# Mutating a minibinder against a Microbulbifer thioredoxin

The target is a thiol-disulfide isomerase/thioredoxin from Microbulbifer.

Target sequence: MARESLTAILRVALLWLVAATSGCDSGTESLTDIDGNKIETDGRVLLVNYWAEWCAPCREEIPELNRFAREAEGVLVLGVNYDQLPAEATRKQIKKLGIEFPVLSADPAARWGQARPTVLPSTFVIGVDDRWRATLVGPQTEKSLHATVASLSAEGG

Starting binder sequence: QRRITSSIQTDDNQLIFYDEEGNELIRYNPEPGDFAMILSDGLLYVIRDDKLYLFEDDELKLVA

Predicted starting complex, target first:
């Protein structure tokens, strides 16, 4: 007797939840690179690295980031030019610095409710659920990135 | 509890962390090989010698 009443209440509640969440899903702007291409995250952990050409430790970590990006499974490395330069100037710096991972067209911090970093380099760690999990402050190595992703993925799934 | 929302690096490479009201929470002097991170609980963690520490009460405390 009570089983049928509970299922009816749950069905009504689920209808309202679906309508609300549908709006939220469609409202989030896609990530794009500096050429205007859509970034397919494909359920991967995101490492969002803030860099500037004038930042020596940023320049020193780029080879480490490049290696990590090539070898890591389930992780996507994305760059953000801290100076928010126009696309053409950013492309010149990407070439000069040897950045091999995609660089975003705009600063994405607000997507995750985060303030823009004020220490460079800084790297956001974004879970597969598109939620901010950590900010790595200062330069990283391929080894430290593997350890960080493994630790956060195991803790948060 | 007070959550870290911003940070600066001083000229002598000290990292200073602040809450959303601008109150100073932490002054941290990185050692070579340290990797600092702010996790979703708003706290400062440091990896040193392949071990994870929480920065609390002006010291690093090993996290099991």
């Amino acid at each position: 007797m009570a089983r049928e009443s509970l299922t009816a209440i749950l069905r009504v509640a689920l209808l309202w939840l679906v309508a609300a969440t549908s709006g939220c899903d469609s409202g989030t702007e896609s990530l794009t690179d500096i050429d205007g291409n859509k970034i397919e995250t494909d359920g991967r952990v995101l490492l969002v690295n803030y860099w500037a050409e004038w930042c020596a430790p940023c320049r020193e970590e780029i080879p480490e980031l490049n290696r990590f990006a090539r070898e890591a499974e389930g992780v996507l490395v994305l760059g953000v030019n801290y100076d928010q330069l126009p696309a053409e100037a950013t492309r010149k710096q990407i070439k000069k610095l040897g950045i091999e991972f995609p660089v975003l067209s705009a600063d994405p911090a607000a997507r995750w409710g985060q303030a823009r970093p004020t220490v460079l380099p800084s790297t956001f760690v974004i879970g597969v659920d598109d939620r901010w999990r950590a900010t790595l402050v200062g330069p990283q190595t391929e080894k430290s990135l593997h350890a960080t992703v493994a630790s956060l993925s195991a803790e948060g799934g | 509890q007070r959550r870290i929302t911003s940070s600066i690096q001083t000229d002598d490479n000290q990292l200073i962390f602040y809450d959303e009201e601008g109150n100073e929470l932490i002054r941290y002097n990185p050692e070579p090989g340290d990797f600092a991170m702010i996790l979703s609980d708003g706290l400062l963690y440091v990896i040193r010698d392949d071990k994870l520490y929480l920065f609390e009460d002006d010291e690093l405390k090993l996290v099991a």

All structures and binding effects described here were predicted by computation, and none was measured.

## I38E

The I38E form of the binder was predicted to grip the target less tightly than the parent, the best design so far. The mutation put a charged side chain in place of a hydrophobic one on the binder's fourth strand. Neither version could be placed on the target reliably, so contacts could not explain the difference. The starting design remained the parent.

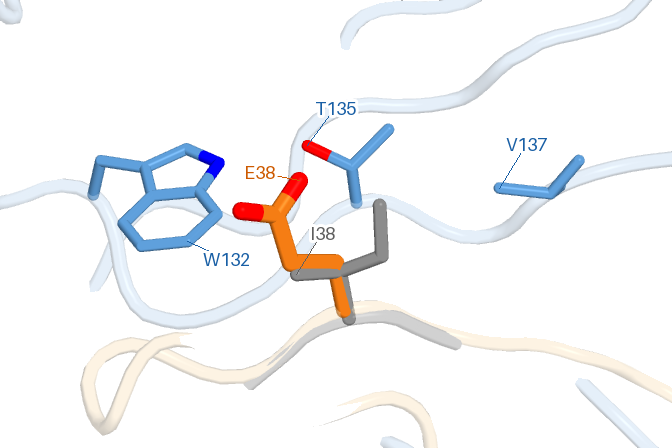
I38E near target W132, T135 and V137, with the old side chain in gray, the new one in orange and target residues in blue. These views use one predicted model apiece and draw its polar contacts as dashes; only those that persist from model to model count as bonds in the text.

## I38S

Adding I38S to the binder was expected to weaken binding. Serine is small and uncharged, so this second loss suggested that the trouble lay in removing isoleucine as much as in adding a charge. With both placements still uncertain, that reading was tentative, and I38 stayed.

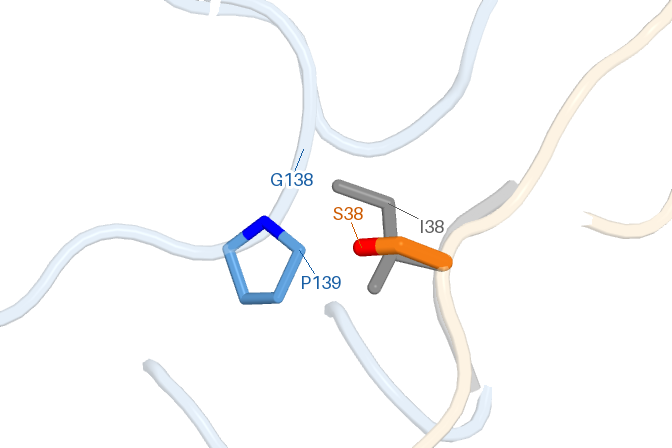
I38S near target G138 and P139, with the old binder laid onto the new pose.

## L39M

After L39M, the binder was predicted to bind more tightly. It now had a credible position on the target, with M39, on the fourth strand, lightly brushing target W132, R133, A134 and L152. Methionine is hydrophobic like leucine but unbranched and more flexible, which may have let it fit this patch more easily. Such light contacts were only a partial explanation. This mutant became the parent.

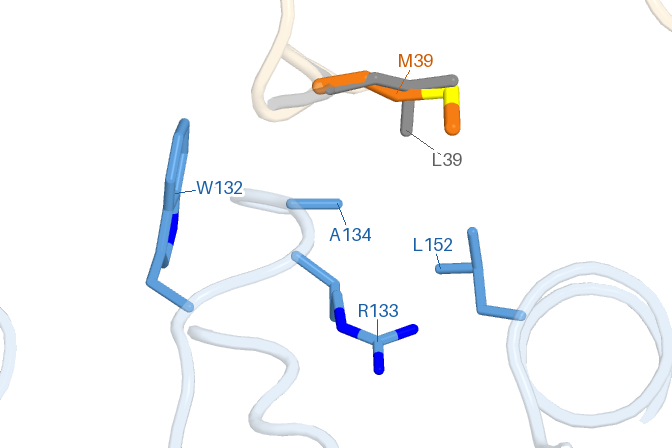
L39M with target W132, R133, A134 and L152.

## D50E

The D50E form was predicted to hold the target about as tightly as the parent. D50, in a binder loop, had formed a salt bridge with target K143. Glutamate kept the negative charge on a longer side chain but made no lasting contact with the target. The bridge therefore seemed to contribute little, as is common for charge pairs exposed to water. The parent kept D50.

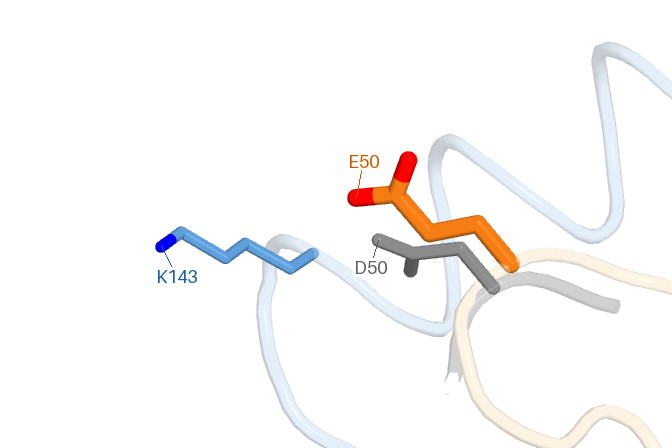
D50E with target K143.

## F35L

Adding F35L was expected to make binding much weaker. The ring of F35, on the binder's fourth strand, had rested against target Q140, T141 and S144, where a loop leads into a helix. With leucine there, the binder no longer had a dependable placement. Leucine preserved hydrophobic character, so the missing feature was probably the broad, flat ring. F35 was retained.

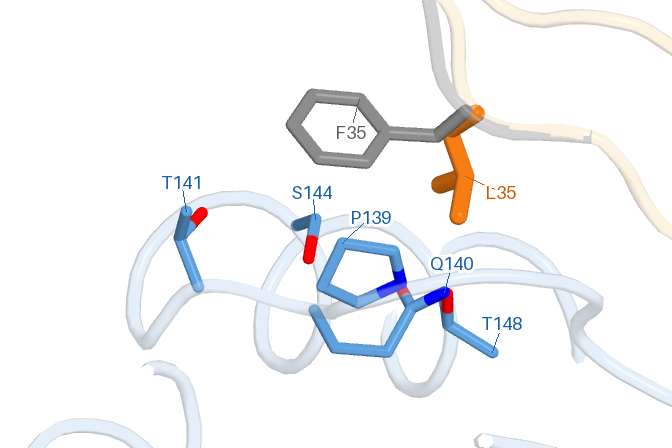
F35L with target P139, Q140, T141, S144 and T148.

## D50P

After D50P, the binder was predicted to bind more loosely. The salt bridge to target K143 was no longer possible, and the binder's position became uncertain. Since D50E had lost that bridge at no evident cost, a better explanation lay in the backbone. Proline restricts backbone angles and lacks an amide hydrogen, either of which could have disturbed this loop. The mutation was dropped.

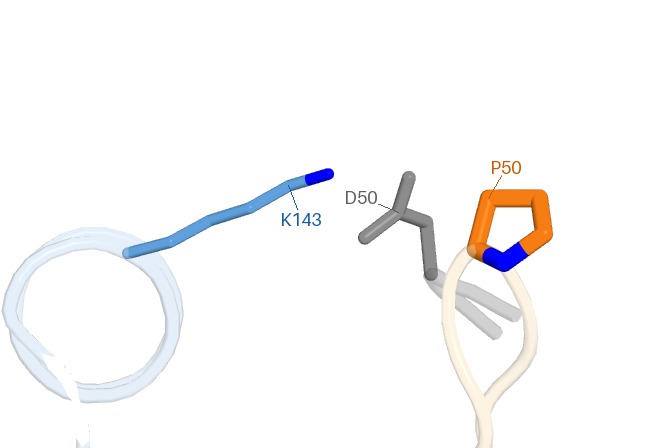
D50P with target K143.

## F35I

The F35I form was predicted to grip the target far less tightly. The aromatic ring that had lain against target Q140, T141 and S144 was gone, and again no reliable complex emerged. Isoleucine generally suits strands well, yet it failed as leucine had, strengthening the inference that this surface called for a ring. The parent was unchanged.

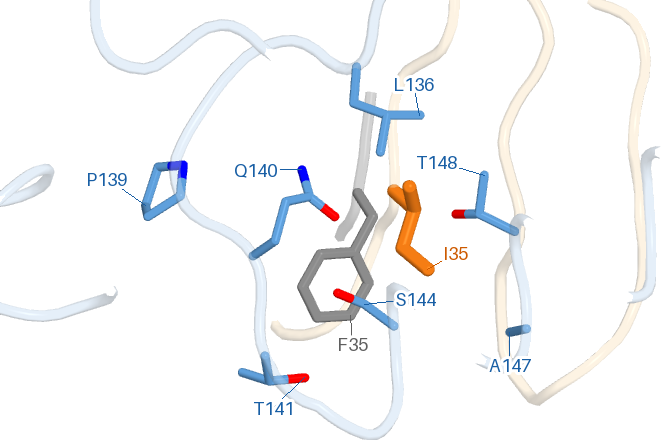
F35I with target L136, P139, Q140, T141, S144, A147 and T148.

## I38L

Adding I38L was expected to weaken binding. In the parent, I38 made a backbone hydrogen bond with target T135, strand to strand, while its side chain leaned on target V137. L38 kept the hydrogen bond but touched target W132 instead of V137, and binder S40 gained a hydrogen bond to the backbone of target R133.

Those new contacts evidently did not compensate. Isoleucine branches next to the backbone, which may have both favored the strand shape and presented bulk to V137. Glutamate and serine also lack that branch. I38 stayed.

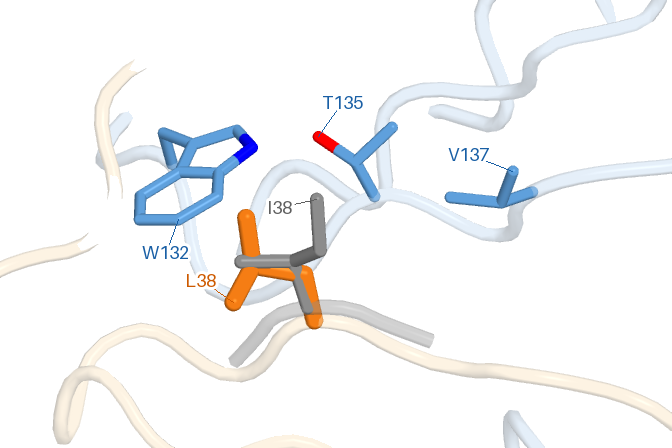
I38L with target W132, T135 and V137.

## S40F

After S40F, the binder was predicted to bind much more loosely. S40, in the loop after the fourth strand, had nestled against target W132 and R133 and made a backbone hydrogen bond with R133. The phenylalanine mutant could not be positioned with confidence. A large ring may simply not have fitted where the two backbones came so close, and the mutation was discarded.

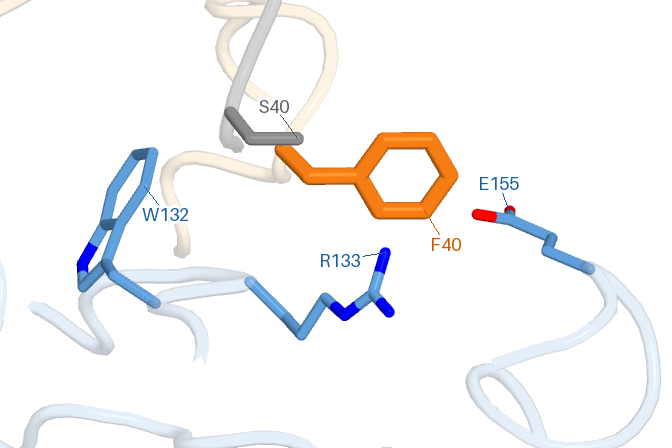
S40F with target W132, R133 and E155.

## M37Y

The M37Y form was predicted to hold the target less tightly. M37, in the binder's fourth strand, had lain against the hydrophobic target residue L136. With tyrosine, the binding arrangement became uncertain. A rigid ring with a polar tip was perhaps less able than methionine to mold itself to that surface. The parent kept M37.

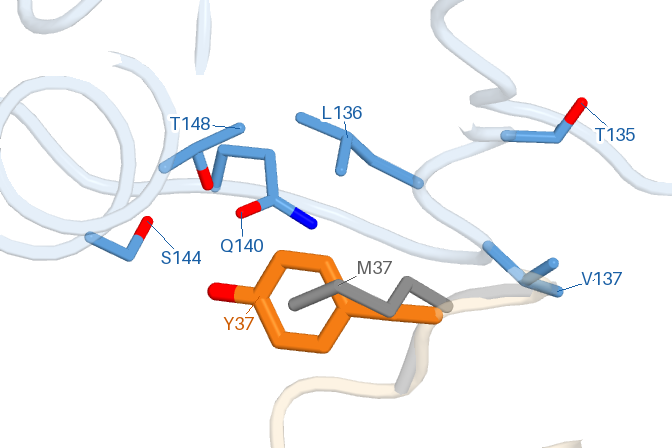
M37Y with target T135, L136, V137, Q140, S144 and T148.

## I38S on the L39M parent

Adding I38S to the binder that carried L39M was expected to make binding much weaker. This time the parent had defined contacts to lose: the backbone hydrogen bond from I38 to target T135 and the side-chain contact with target V137. The mutant had no trustworthy placement. Serine can make the same backbone bond in principle, so the loss pointed to isoleucine's hydrophobic bulk and preference for strands. I38 was again retained.

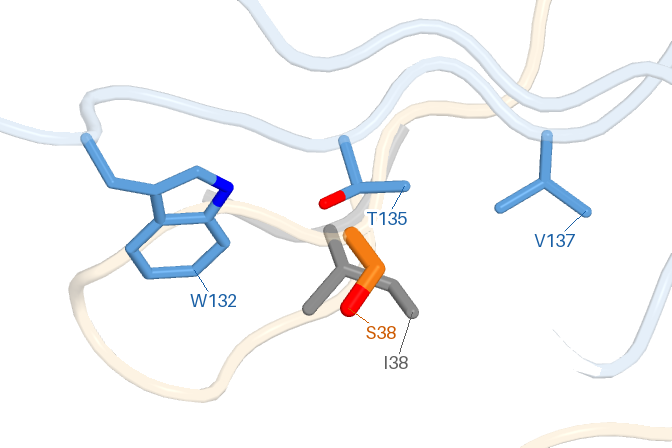
I38S with target W132, T135 and V137, with the mutant laid onto the earlier design's pose.

## F17L

After F17L, the binder was expected to bind more loosely. F17, on the binder's second strand, had only grazed target V137, yet shrinking it to leucine left the complex poorly defined. That faint contact hardly explained the result. The ring may also have supported the binder's own fold, and it stayed in the parent.

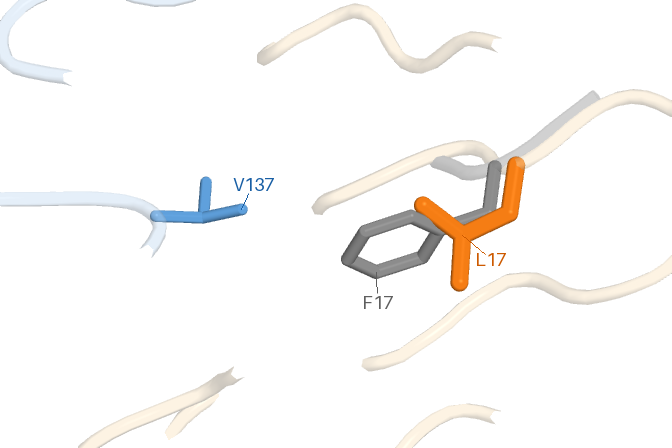
F17L with target V137.

## L15V

The L15V form was predicted to grip the target less tightly. L15, also on the binder's second strand, had pressed against target V137, and the valine mutant found no convincing position. Valine is shorter and may not have reached across the gap. Together with the results at binder positions 17 and 38, this suggested that the hydrophobic cluster around V137 was sensitive to shape. L15 was kept.

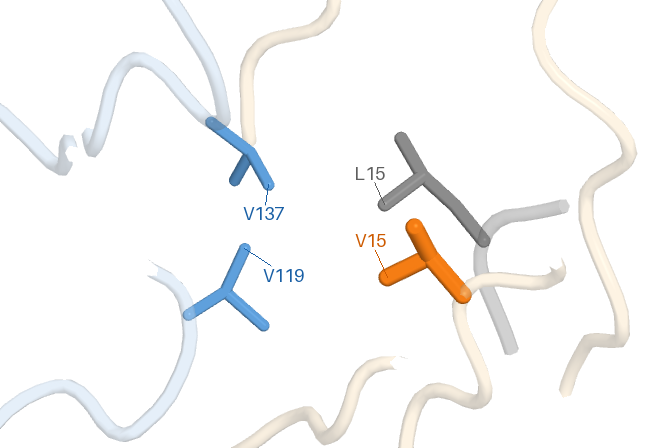
L15V with target V119 and V137.

## S40E

Adding S40E was expected to weaken binding. Like serine, E40 touched target W132 and R133 and made the backbone hydrogen bond with R133. It also added a salt bridge to R133, so the contacts alone did not explain the loss. The cost of ordering a long side chain and stripping water from its charge may have exceeded the gain. Both larger residues tried here had done worse than serine, which remained in the parent.

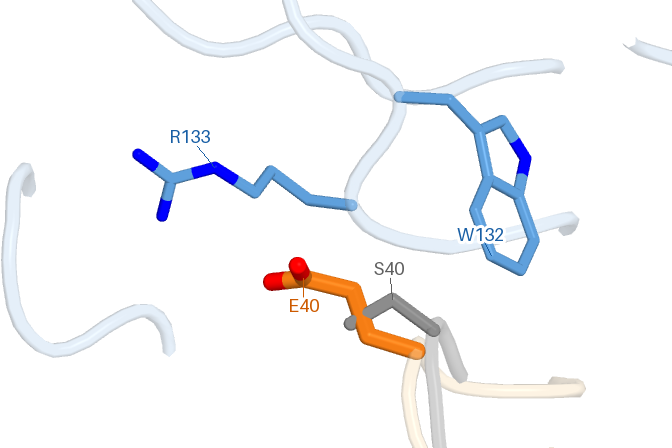
S40E with target W132 and R133.

## F35Y

After F35Y, the binder was predicted to bind more tightly. Y35 lay against the same target residues as F35 had, namely Q140, T141 and S144. Tyrosine preserved the ring that leucine and isoleucine lacked, and its hydroxyl may have suited these polar neighbors. No new hydrogen bond appeared, however, so the reason for the gain remained uncertain. F35Y joined L39M in the new parent.

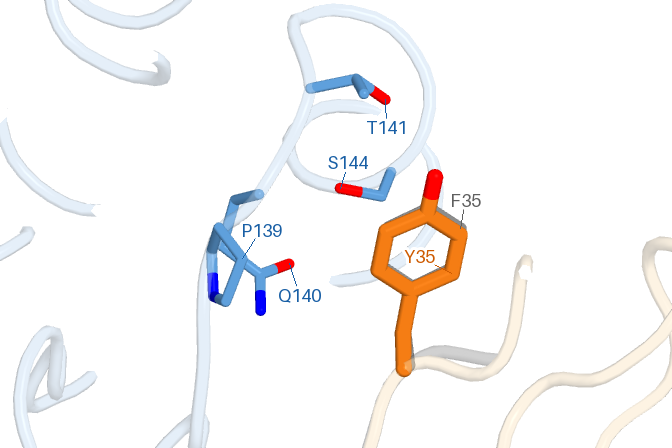
F35Y with target P139, Q140, T141 and S144.

## M37N

The M37N form was predicted to grip the target far less tightly. N37 still touched target L136, while binder Y35 gained a contact with target P139 and binder D50 settled against target K143. But touching a residue is not the same as complementing it: asparagine set a short, polar amide against a hydrophobic side chain. Taken with M37Y, this suggested a need for a flexible, nonpolar residue. The parent kept M37.

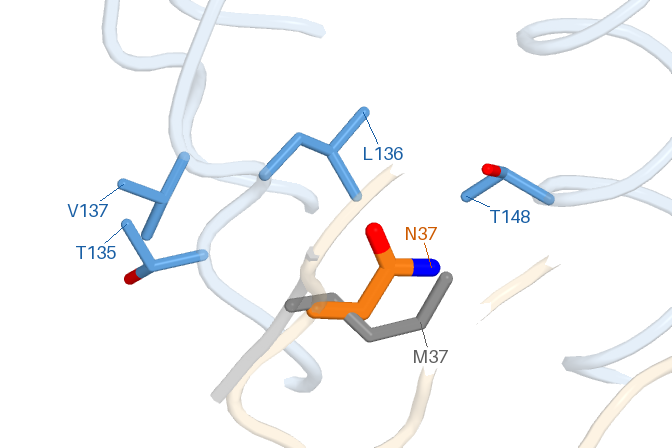
M37N with target T135, L136, V137 and T148.

## A36P

Adding A36P was expected to make binding much tighter. A36, in the fourth strand, had made a backbone hydrogen bond with target V137. P36 kept that bond, necessarily through its carbonyl because proline has no amide hydrogen, and also laid its ring against V137. Elsewhere, binder M37, I47 and L52 gained contacts with target T148, A147 and S151, respectively, all on a helix.

Proline often disrupts strands, but here it may have fixed the backbone in a shape that seated the binder more closely. Its opposite effect at binder position 50 showed how much the setting mattered. A36P was carried forward.

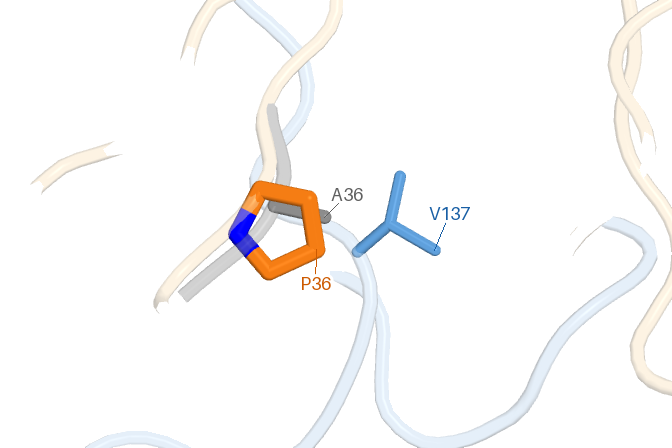
A36P with target V137.

## What the target wants from a binder

The best design combined L39M, F35Y and A36P. It had a confidently modelled interface and was predicted to bind far better than the starting design.

Final binder sequence: QRRITSSIQTDDNQLIFYDEEGNELIRYNPEPGDYPMIMSDGLLYVIRDDKLYLFEDDELKLVA

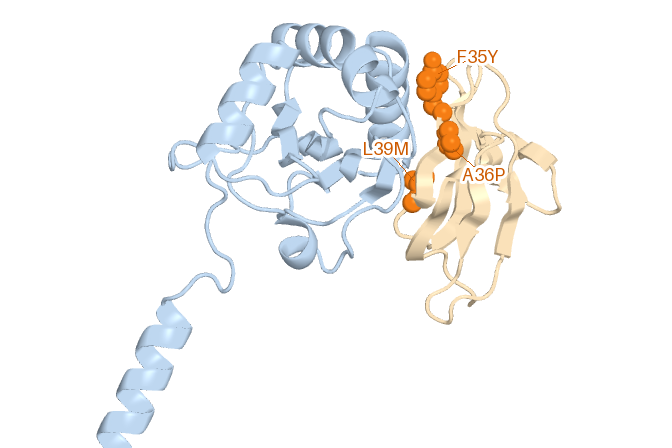
The whole final complex, with the target in pale blue, the binder in pale orange and the side chains that differ from the start as orange spheres.

The predictions favored a binder that paired its backbone with the target's strand. Binder P36, I38 and S40 carried this pairing, with hydrogen bonds to target V137, T135 and R133, respectively. Around V137, the preferred side chains were hydrophobic and specific in shape: proline at binder position 36, isoleucine at 38 and leucine at 15, which also reached target V119. Phenylalanine was preferred to leucine at nearby position 17.

On the helix side, the predictions favored an aromatic ring at binder position 35, with tyrosine the best tried, against target Q140 and S144. Flexible methionines suited position 37, against target L136 and T148, and position 39, against target L152. A small serine suited position 40, beside target W132 and R133.

Binder I47 and L52 extended the interface along the helix, while binder S7 hydrogen-bonded to the backbone of target T118 and binder Q9 touched target V119. These positions were never mutated, so their preferences remained unknown. The salt bridge from binder D50 to target K143 persisted but appeared dispensable.

The predictions argued against aliphatic replacements at binder position 35, polar or rigid aromatic residues at 37, shorter side chains at 15, larger ones at 40 and proline at 50, as well as every substitution tried at 38. Overall, they favored close backbone pairing and well-fitted side chains over an added salt bridge.